Designing a minibinder against a pyridoxamine 5'-phosphate oxidase family protein

The target, a Flavobacteriales protein of this family or possibly one domain of it: MKLTAEIKDSLSTSVLCWLATSSAENIPNVSPKEIFSYFENDSIIVANIASPQTVRNIKQNKNVCISFIDILKQKGFQLKGTAEVIEKSSSEFSKMENILTS

The starting binder, 91 residues long: VDLIRIIAEEYSDFELDAKDDREARVRLYKAAIIQAARAFAYASREIYGGDFEAYLNFVREIVDKMSEEELIERLENLQERKARRRRRRAQ

Computed backbone of the complex, before any changes:
């Protein structure tokens, strides 16, 4: 799906988002993420600094949910989709890293 | 550091429970600021080796001293600046 302008605005104003993943055994994991951005009109990119379970889960089960809020508007979003871990050797990695650090 | 791409497939929106209760909103704003500081302090320790607990206590002291009116005013002003900046980039 394409991200709406309202979703993009909420992502840009949010300090944290919460990334939910599940193991192959359906055990959930939720962790906060503080470095993220929308990417192309259909995606969210996230830096995962200190949550190895997030990566292990995605490699076994790519179905994820990400949630974020605009505290001033008292409104949030739950966005469901499929995740992949971007390899450091990939040409996409540096492009995404630049977006997250700019 | 791992980079993760999430392809969006569907969404829903929601409203926070505190929408119509000013005291509950203020408590939520303070909690959100502290939670953001916790996440940042943790990330800083992984990247920069910072003193996580000292930083968190510093942020708590600042937030605890803010009056309700001061907190709301600062947050509303920040939101307005981001909206102006976004409009300029879109133009």
């Amino acid at each position: 799906m394409k991200l709406t302008a309202e979703i993009k605005d909420s992502l840009s104003t949010s300090v944290l988002c919460w990334l939910a993943t599940s193991s192959a055994e359906n055990i959930p994991n939720v962790s906060p993420k503080e470095i993220f951005s929308y990417f192309e009109n259909d995606s969210i990119i996230v830096a995962n600094i200190a949550s190895p379970q997030t990566v292990r889960n995605i490699k076994q089960n790519k179905n994820v949910c990400i949630s974020f809020i605009d505290i001033l508007k008292q409104k949030g979003f739950q966005l469901k989709g499929t995740a992949e871990v971007i390899e450091k050797s990939s040409s996409e990695f540096s492009k995404m890293e630049n977006i997250l650090t700019s | 550091v791992d980079l993760i791409r999430i392809i969006a497939e569907e969404y829903s929106d929601f409203e926070l429970d505190a929408k119509d209760d000013r005291e509950a909103r203020v408590r939520l704003y303070k909690a959100a600021i502290i939670q953001a500081a916790r996440a940042f302090a943790y990330a800083s320790r992984e990247i920069y080796g910072g003193d996580f607990e000292a930083y968190l206590n510093f942020v708590r002291e600042i937030v605890d001293k803010m009056s309700e009116e001061e907190l709301i005013e600062r947050l509303e002003n920040l939101q307005e600046r981001k909206a102006r900046r976004r409009r300029r980039r879109a133009q």

The binder's long first strand pairs with target strands through backbone hydrogen bonds, notably along Ile44 to Asn48 and Gly76 to Ile86. Its helices touch the target loop carrying Ile71 and Leu72. Every structure and binding outcome here is computed, and none has been measured. The starting binder is our first parent sequence.

1. How does predicted affinity change with F14L/A39V? It holds steady, and the parent sequence stays. Binder Leu14 keeps the backbone hydrogen bond to target Gly76 and trades packing on Ile69 for Gln78, apparently an even exchange. Binder position 39 has no consistent contact before or after.

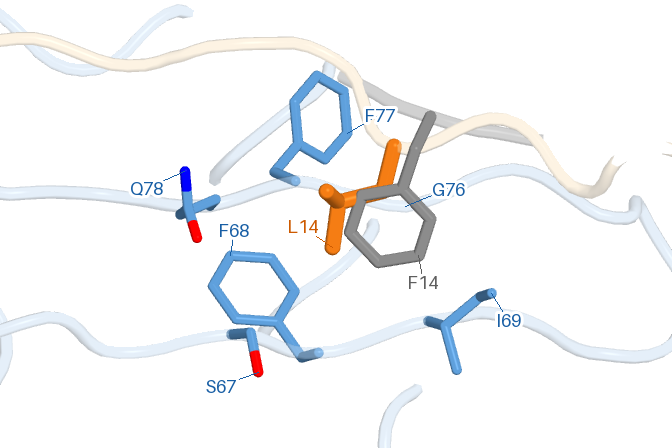
F14L, with the old side chain gray, the new one orange, and target residues including Ile69, Gly76 and Gln78 blue. Only one of the repeated predictions is pictured each time, with dashes for its possible hydrogen bonds; only those that persist from model to model count as bonds in the text.

2. What would you expect from I7K? Expect much stronger binding. Binder Ile7, in the strand, offered only a backbone hydrogen bond to target Thr82. Lysine keeps it and adds a salt bridge to target Asp42, so pairing opposite charges probably explains the gain. This design becomes the parent sequence.

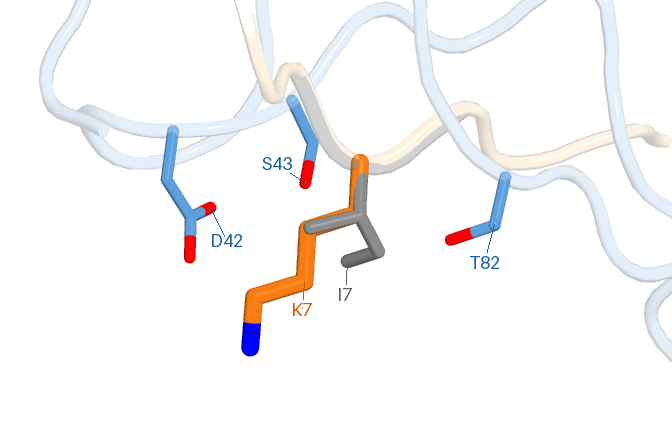
I7K beside target Asp42, Ser43 and Thr82.

3. Does the L16Y design hold the target as well as its parent? No, it is predicted to hold less well and is dropped. In the binder loop after the strand, tyrosine meets target Ile69 and Gln74 just as leucine did. Binder Lys19 loses Gln74, however, so the larger ring may disturb the loop.

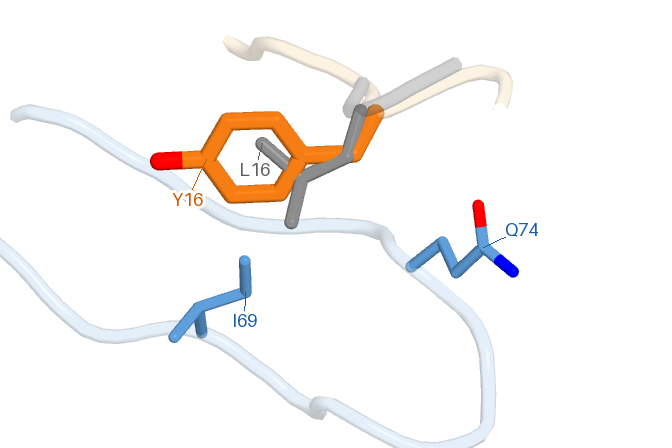
L16Y beside target Ile69 and Gln74.

4. How does V1I affect the thermodynamic favourability of binding? It goes down in the prediction, so valine stays. At the binder's tip, Val1 rested against target Ile49, whereas isoleucine only grazes it and its neighbours. The extra carbon seems to fit less snugly.

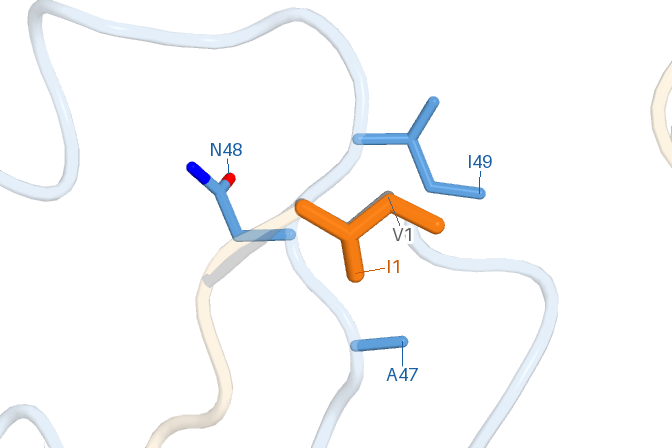
V1I beside target Ala47, Asn48 and Ile49.

5. Is A32Y/A39V an improvement on the parent sequence? Yes, a predicted improvement, and both substitutions carry forward. In the binder's first helix, Ala32 reached only target Ile71. Tyrosine also packs against target Val15, Leu16 and Trp18 and hydrogen-bonds to the backbone of the first two. Binder Val39 touches target Leu16, Pro32 and Glu34, as alanine did in the parent. Tyrosine is the likelier contributor, though it is not tested alone.

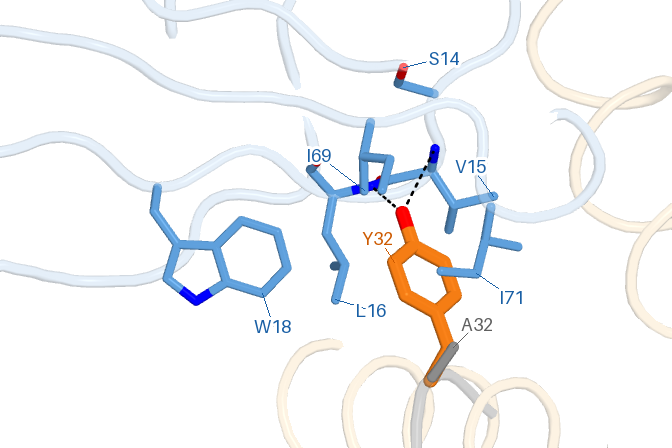
A32Y beside target Val15, Leu16, Trp18 and Ile71.

6. How would you characterise E9D/D13S/L75A? Predicted binding is impaired, and we keep the parent. In the binder strand, the shorter Asp9 loses the hydrogen bond to target Thr82, and Ser13 loses the salt bridge to Lys75. In the binder's third helix, Ala75 scarcely reaches target Ile71 and Leu72, which leucine covered. Any of these losses could contribute.

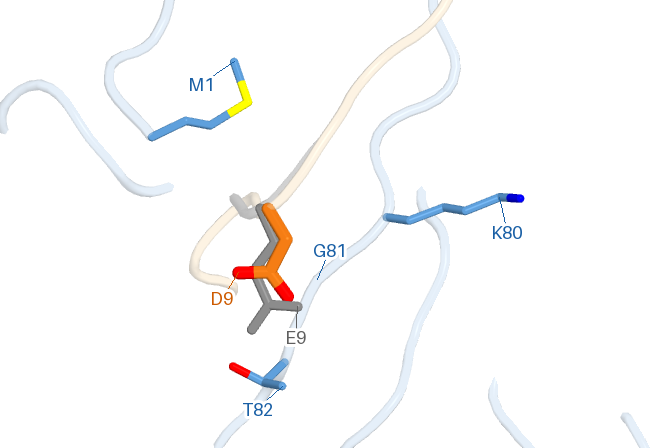
E9D beside target Lys80, Gly81 and Thr82.

7. What happens to predicted affinity with F14W/L75F? It falls, and neither substitution is kept. Binder Trp14 retains target Gly76 and Phe77 but loses Ile69, while binder Phe75 meets target Ile71 and Leu72 as before. Design 1 lost the same Ile69 contact without penalty, so bulk may matter more here, especially as binder Leu28 loses target Ile71 and Gln74.

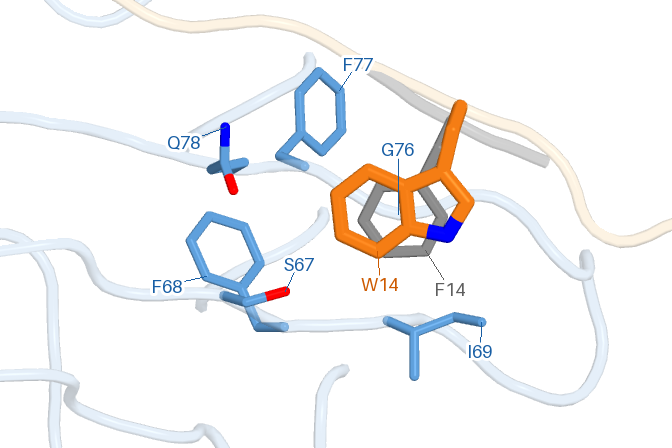
F14W beside target Ile69, Gly76 and Phe77.

8. What should we expect from L3F? Expect roughly unchanged binding, leaving the parent in place. Binder Leu3, early in the strand, lies against target Ala47, Phe93, Met96 and Glu97. Phenylalanine keeps these and reaches Leu100 too, yet this largely hydrophobic patch does not seem to reward the added surface.

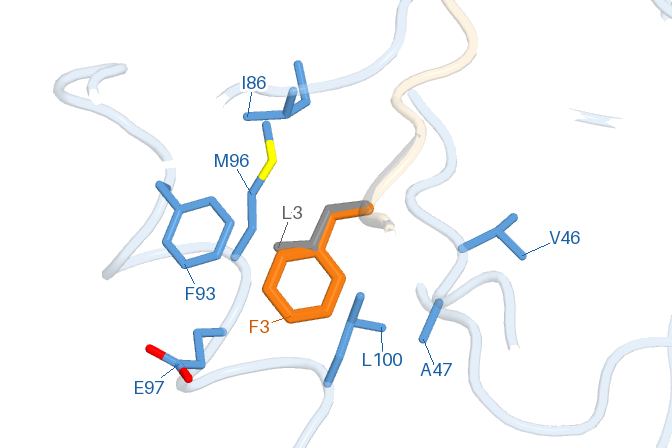
L3F beside target Phe93, Met96 and Leu100.

9. Does L3P/K82H/R86V still hold the target as well? Yes, it is predicted to hold better, and it becomes the parent sequence. Binder Pro3 keeps target Phe93 and Met96, exchanging packing on Ala47 and Glu97 for Ile86. In the third helix, binder His82 preserves lysine's hydrogen bonds to the backbone of target Leu11 and Ser14, and newly packs against Ser12, Thr13 and Val15. Binder Val86 stays against target Ser12 and Tyr38 but lacks arginine's hydrogen bond to the latter. Less flexible side chains may help, though no substitution can be credited individually.

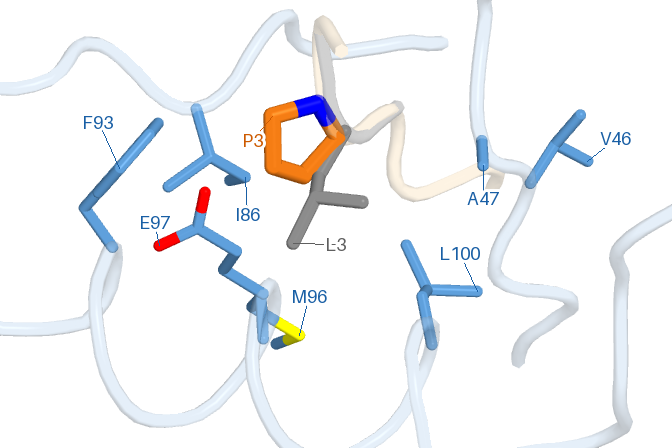
L3P beside target Ile86, Phe93 and Met96.

10. Does A90T shift the favourability of binding? By calculation it is unaffected, so alanine remains. At the end of the binder's third helix, both residues lean on target Tyr38, and threonine's hydroxyl finds no hydrogen-bond partner on the target.

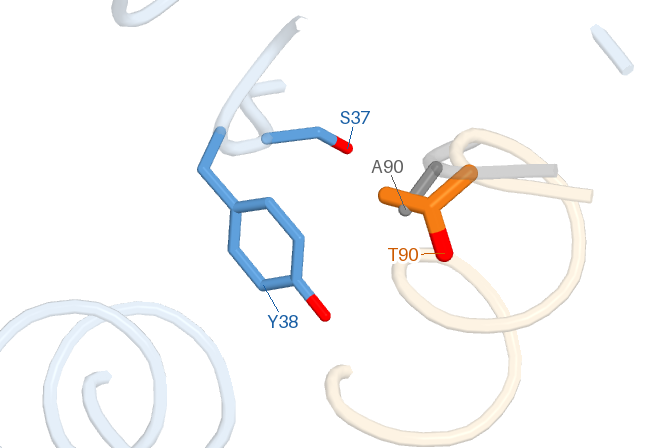
A90T beside target Ser37 and Tyr38.

11. Does D13P/S44H improve on the parent sequence? No, it is predicted to be on par and is not adopted. Binder Pro13 keeps target Phe77 but gives up the salt bridge to Lys75. Binder His44, in a loop, merely brushes target Glu34, where serine made no lasting contact. That salt bridge therefore looks dispensable, which shifts suspicion in design 6 toward the other two substitutions.

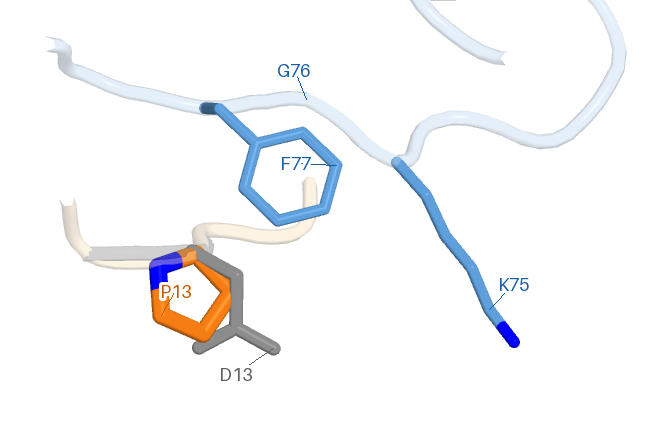
D13P beside target Lys75 and Phe77.

12. What is the binding outcome of E10D? Predicted binding is unchanged, as is the parent. Binder Asp10 loses glutamate's packing against target Lys80 but keeps the backbone hydrogen bond, which appears to be what matters at this strand position.

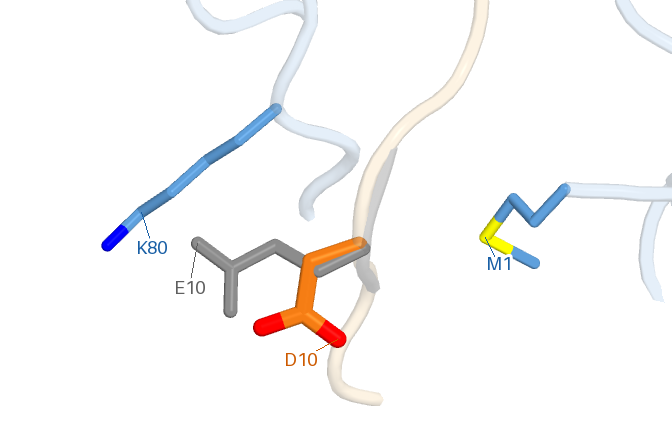
E10D beside target Met1 and Lys80.

13. Which way does predicted affinity move with L28V/R89K? It falls, and the design is set aside. In the first helix, binder Val28 keeps target Ile71 but loses Gln74. Binder Arg89 hydrogen-bonded to the backbone of target Phe36 and Leu100, whereas lysine bonds to that of Asn98 and Thr101. Arginine's broad guanidinium group may bridge its site better, though the shorter valine could equally be responsible.

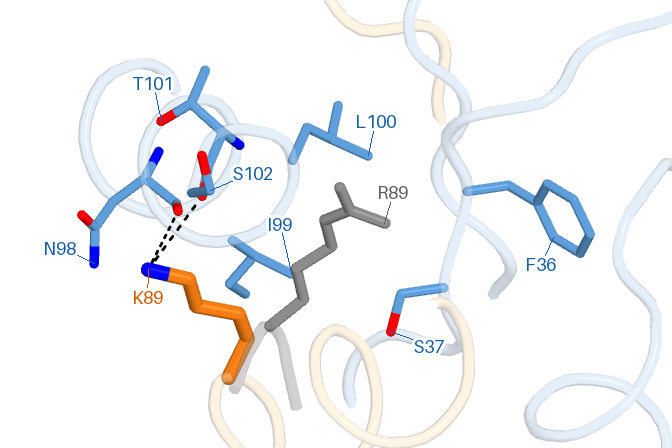
R89K beside target Phe36, Asn98, Leu100 and Thr101.

14. What would you expect of E15Q/D17Y? Expect about the same binding, so neither is retained. At the strand's end, binder Gln15 still packs against target Lys75 and adds hydrogen bonds to the backbone of Lys73 and Gln74. Binder Tyr17, like aspartate, hardly reaches target Gln74. The contacts do not explain why the new bonds bring no gain.

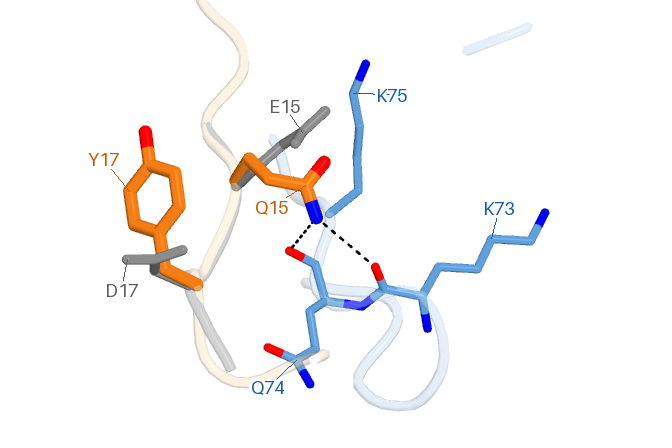
E15Q/D17Y beside target Lys73, Gln74 and Lys75.

15. Does the A43S design hold on as well as the parent? Yes, just as well in the model, and the parent stands. Binder Ala43, in the first helix, only skimmed target Glu34 and Ile49. Serine hydrogen-bonds to Glu34, but such a bond may simply replace one to water.

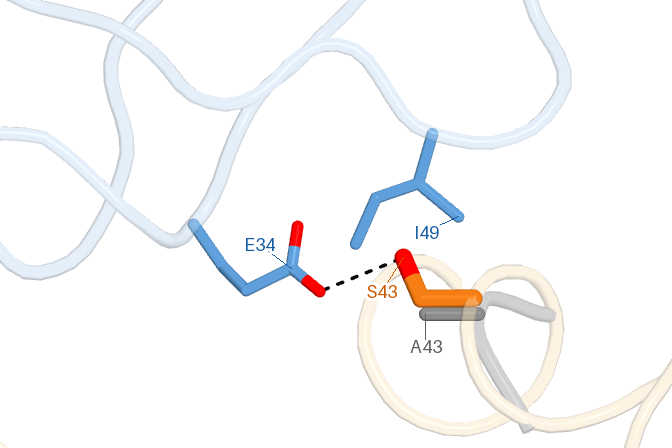
A43S beside target Glu34 and Ile49.

16. How is the favourability of binding affected by D13P/E15T/Y32H? It goes down sharply in the prediction, and the design is discarded. Binder Pro13 again loses target Lys75, and binder Thr15 nearly does. Binder His32 keeps only target Ile71, giving up tyrosine's packing and hydrogen bonds around Val15, Leu16 and Trp18. Since design 11 tolerated Pro13, losing tyrosine is the leading suspect, although Thr15 may contribute.

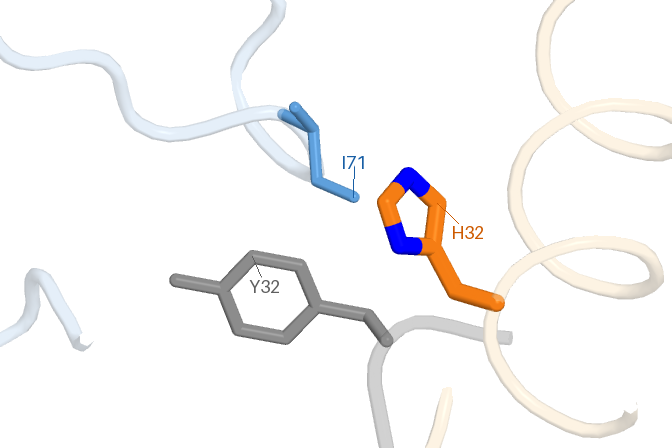
Y32H beside target Ile71, with the old binder laid onto the new pose.

17. Is K7L/A18M an improvement? No, it is predicted to be a large step backward and is not kept. Binder Leu7 touches target Asp42 but cannot form the salt bridge, and binder Met18 loses the loop's backbone hydrogen bond to target Gln74. This agrees with design 2 in favouring a positive charge at position 7, though methionine may share the blame.

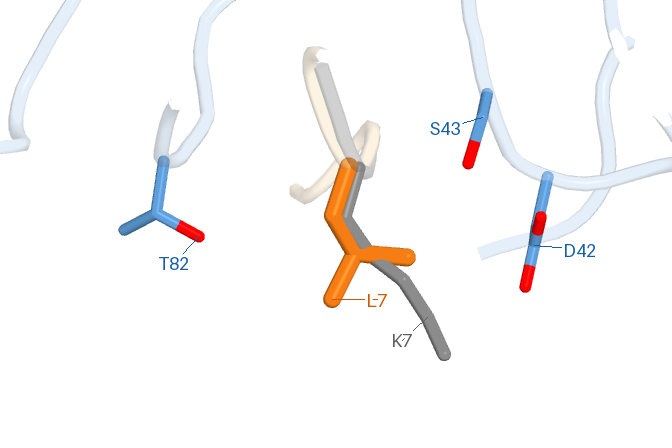
K7L beside target Asp42, Ser43 and Thr82.

18. How would you describe the outcome of I4R/S12A/F14L? Predicted binding is severely impaired, so the parent stays. All three binder positions keep their backbone hydrogen bonds, and Leu14 repeats the exchange tolerated in design 1. Binder Arg4, however, leaves target Ile58, which isoleucine packed against, and touches Val85 instead. Replacing a hydrophobic side chain with a charged one here is the likeliest cause, although it is not isolated.

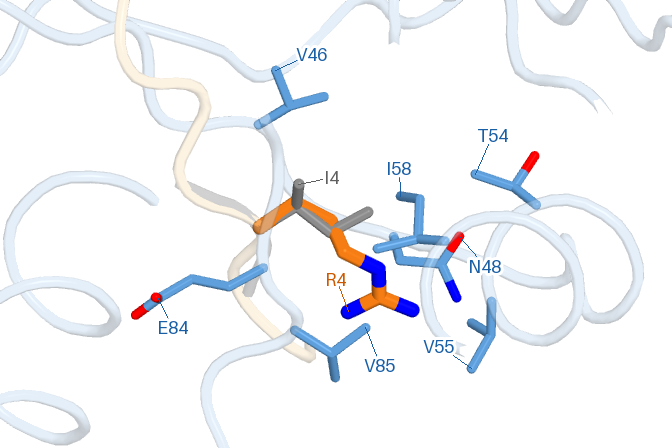
I4R beside target Val46, Asn48, Ile58 and Val85.

The best overall is design 9, which carries L3P/I7K/A32Y/A39V/K82H/R86V and is predicted to bind far better than the starting binder, with a confidently modelled interface.

Its sequence: VDPIRIKAEEYSDFELDAKDDREARVRLYKAYIIQAARVFAYASREIYGGDFEAYLNFVREIVDKMSEEELIERLENLQERHARRVRRRAQ

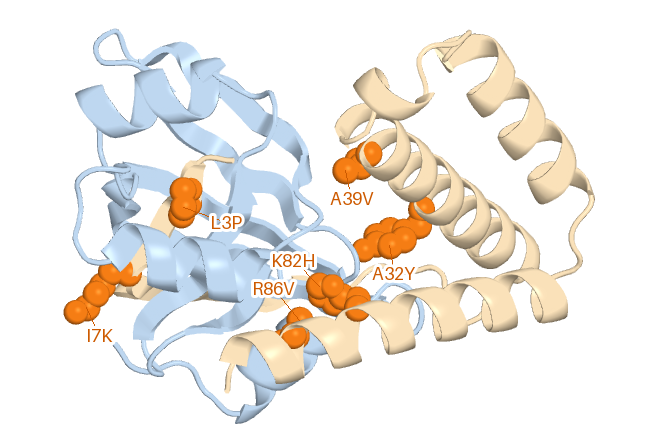
The final complex, with the target pale blue, the binder pale orange, and side chains that differ from the start as orange spheres.

What, then, does this target want? The predictions favour a binder strand that pairs with the target's backbone and offers matching side chains. The clearest preference is lysine at binder position 7, facing target Asp42. They also favour valine at binder position 1, a hydrophobic residue at 4 against target Ile58, phenylalanine or leucine at 14, and leucine at 16.

On the binder's helices, where the evidence comes mostly from combined substitutions, the predictions favour Tyr32, whose ring and hydroxyl suit the target's Val15 to Trp18 stretch. Binder Leu28, Leu75 and Arg89 are worth keeping, as are Pro3, His82 and Val86 as a set.

Avoid a hydrophobic residue at binder position 7, charge at 4, histidine at 32, and extra bulk at 1, 16 and perhaps 14 or 75. The added contacts at positions 3, 15 and 43 in designs 8, 14 and 15 bring no predicted gain, so a new contact alone is not enough.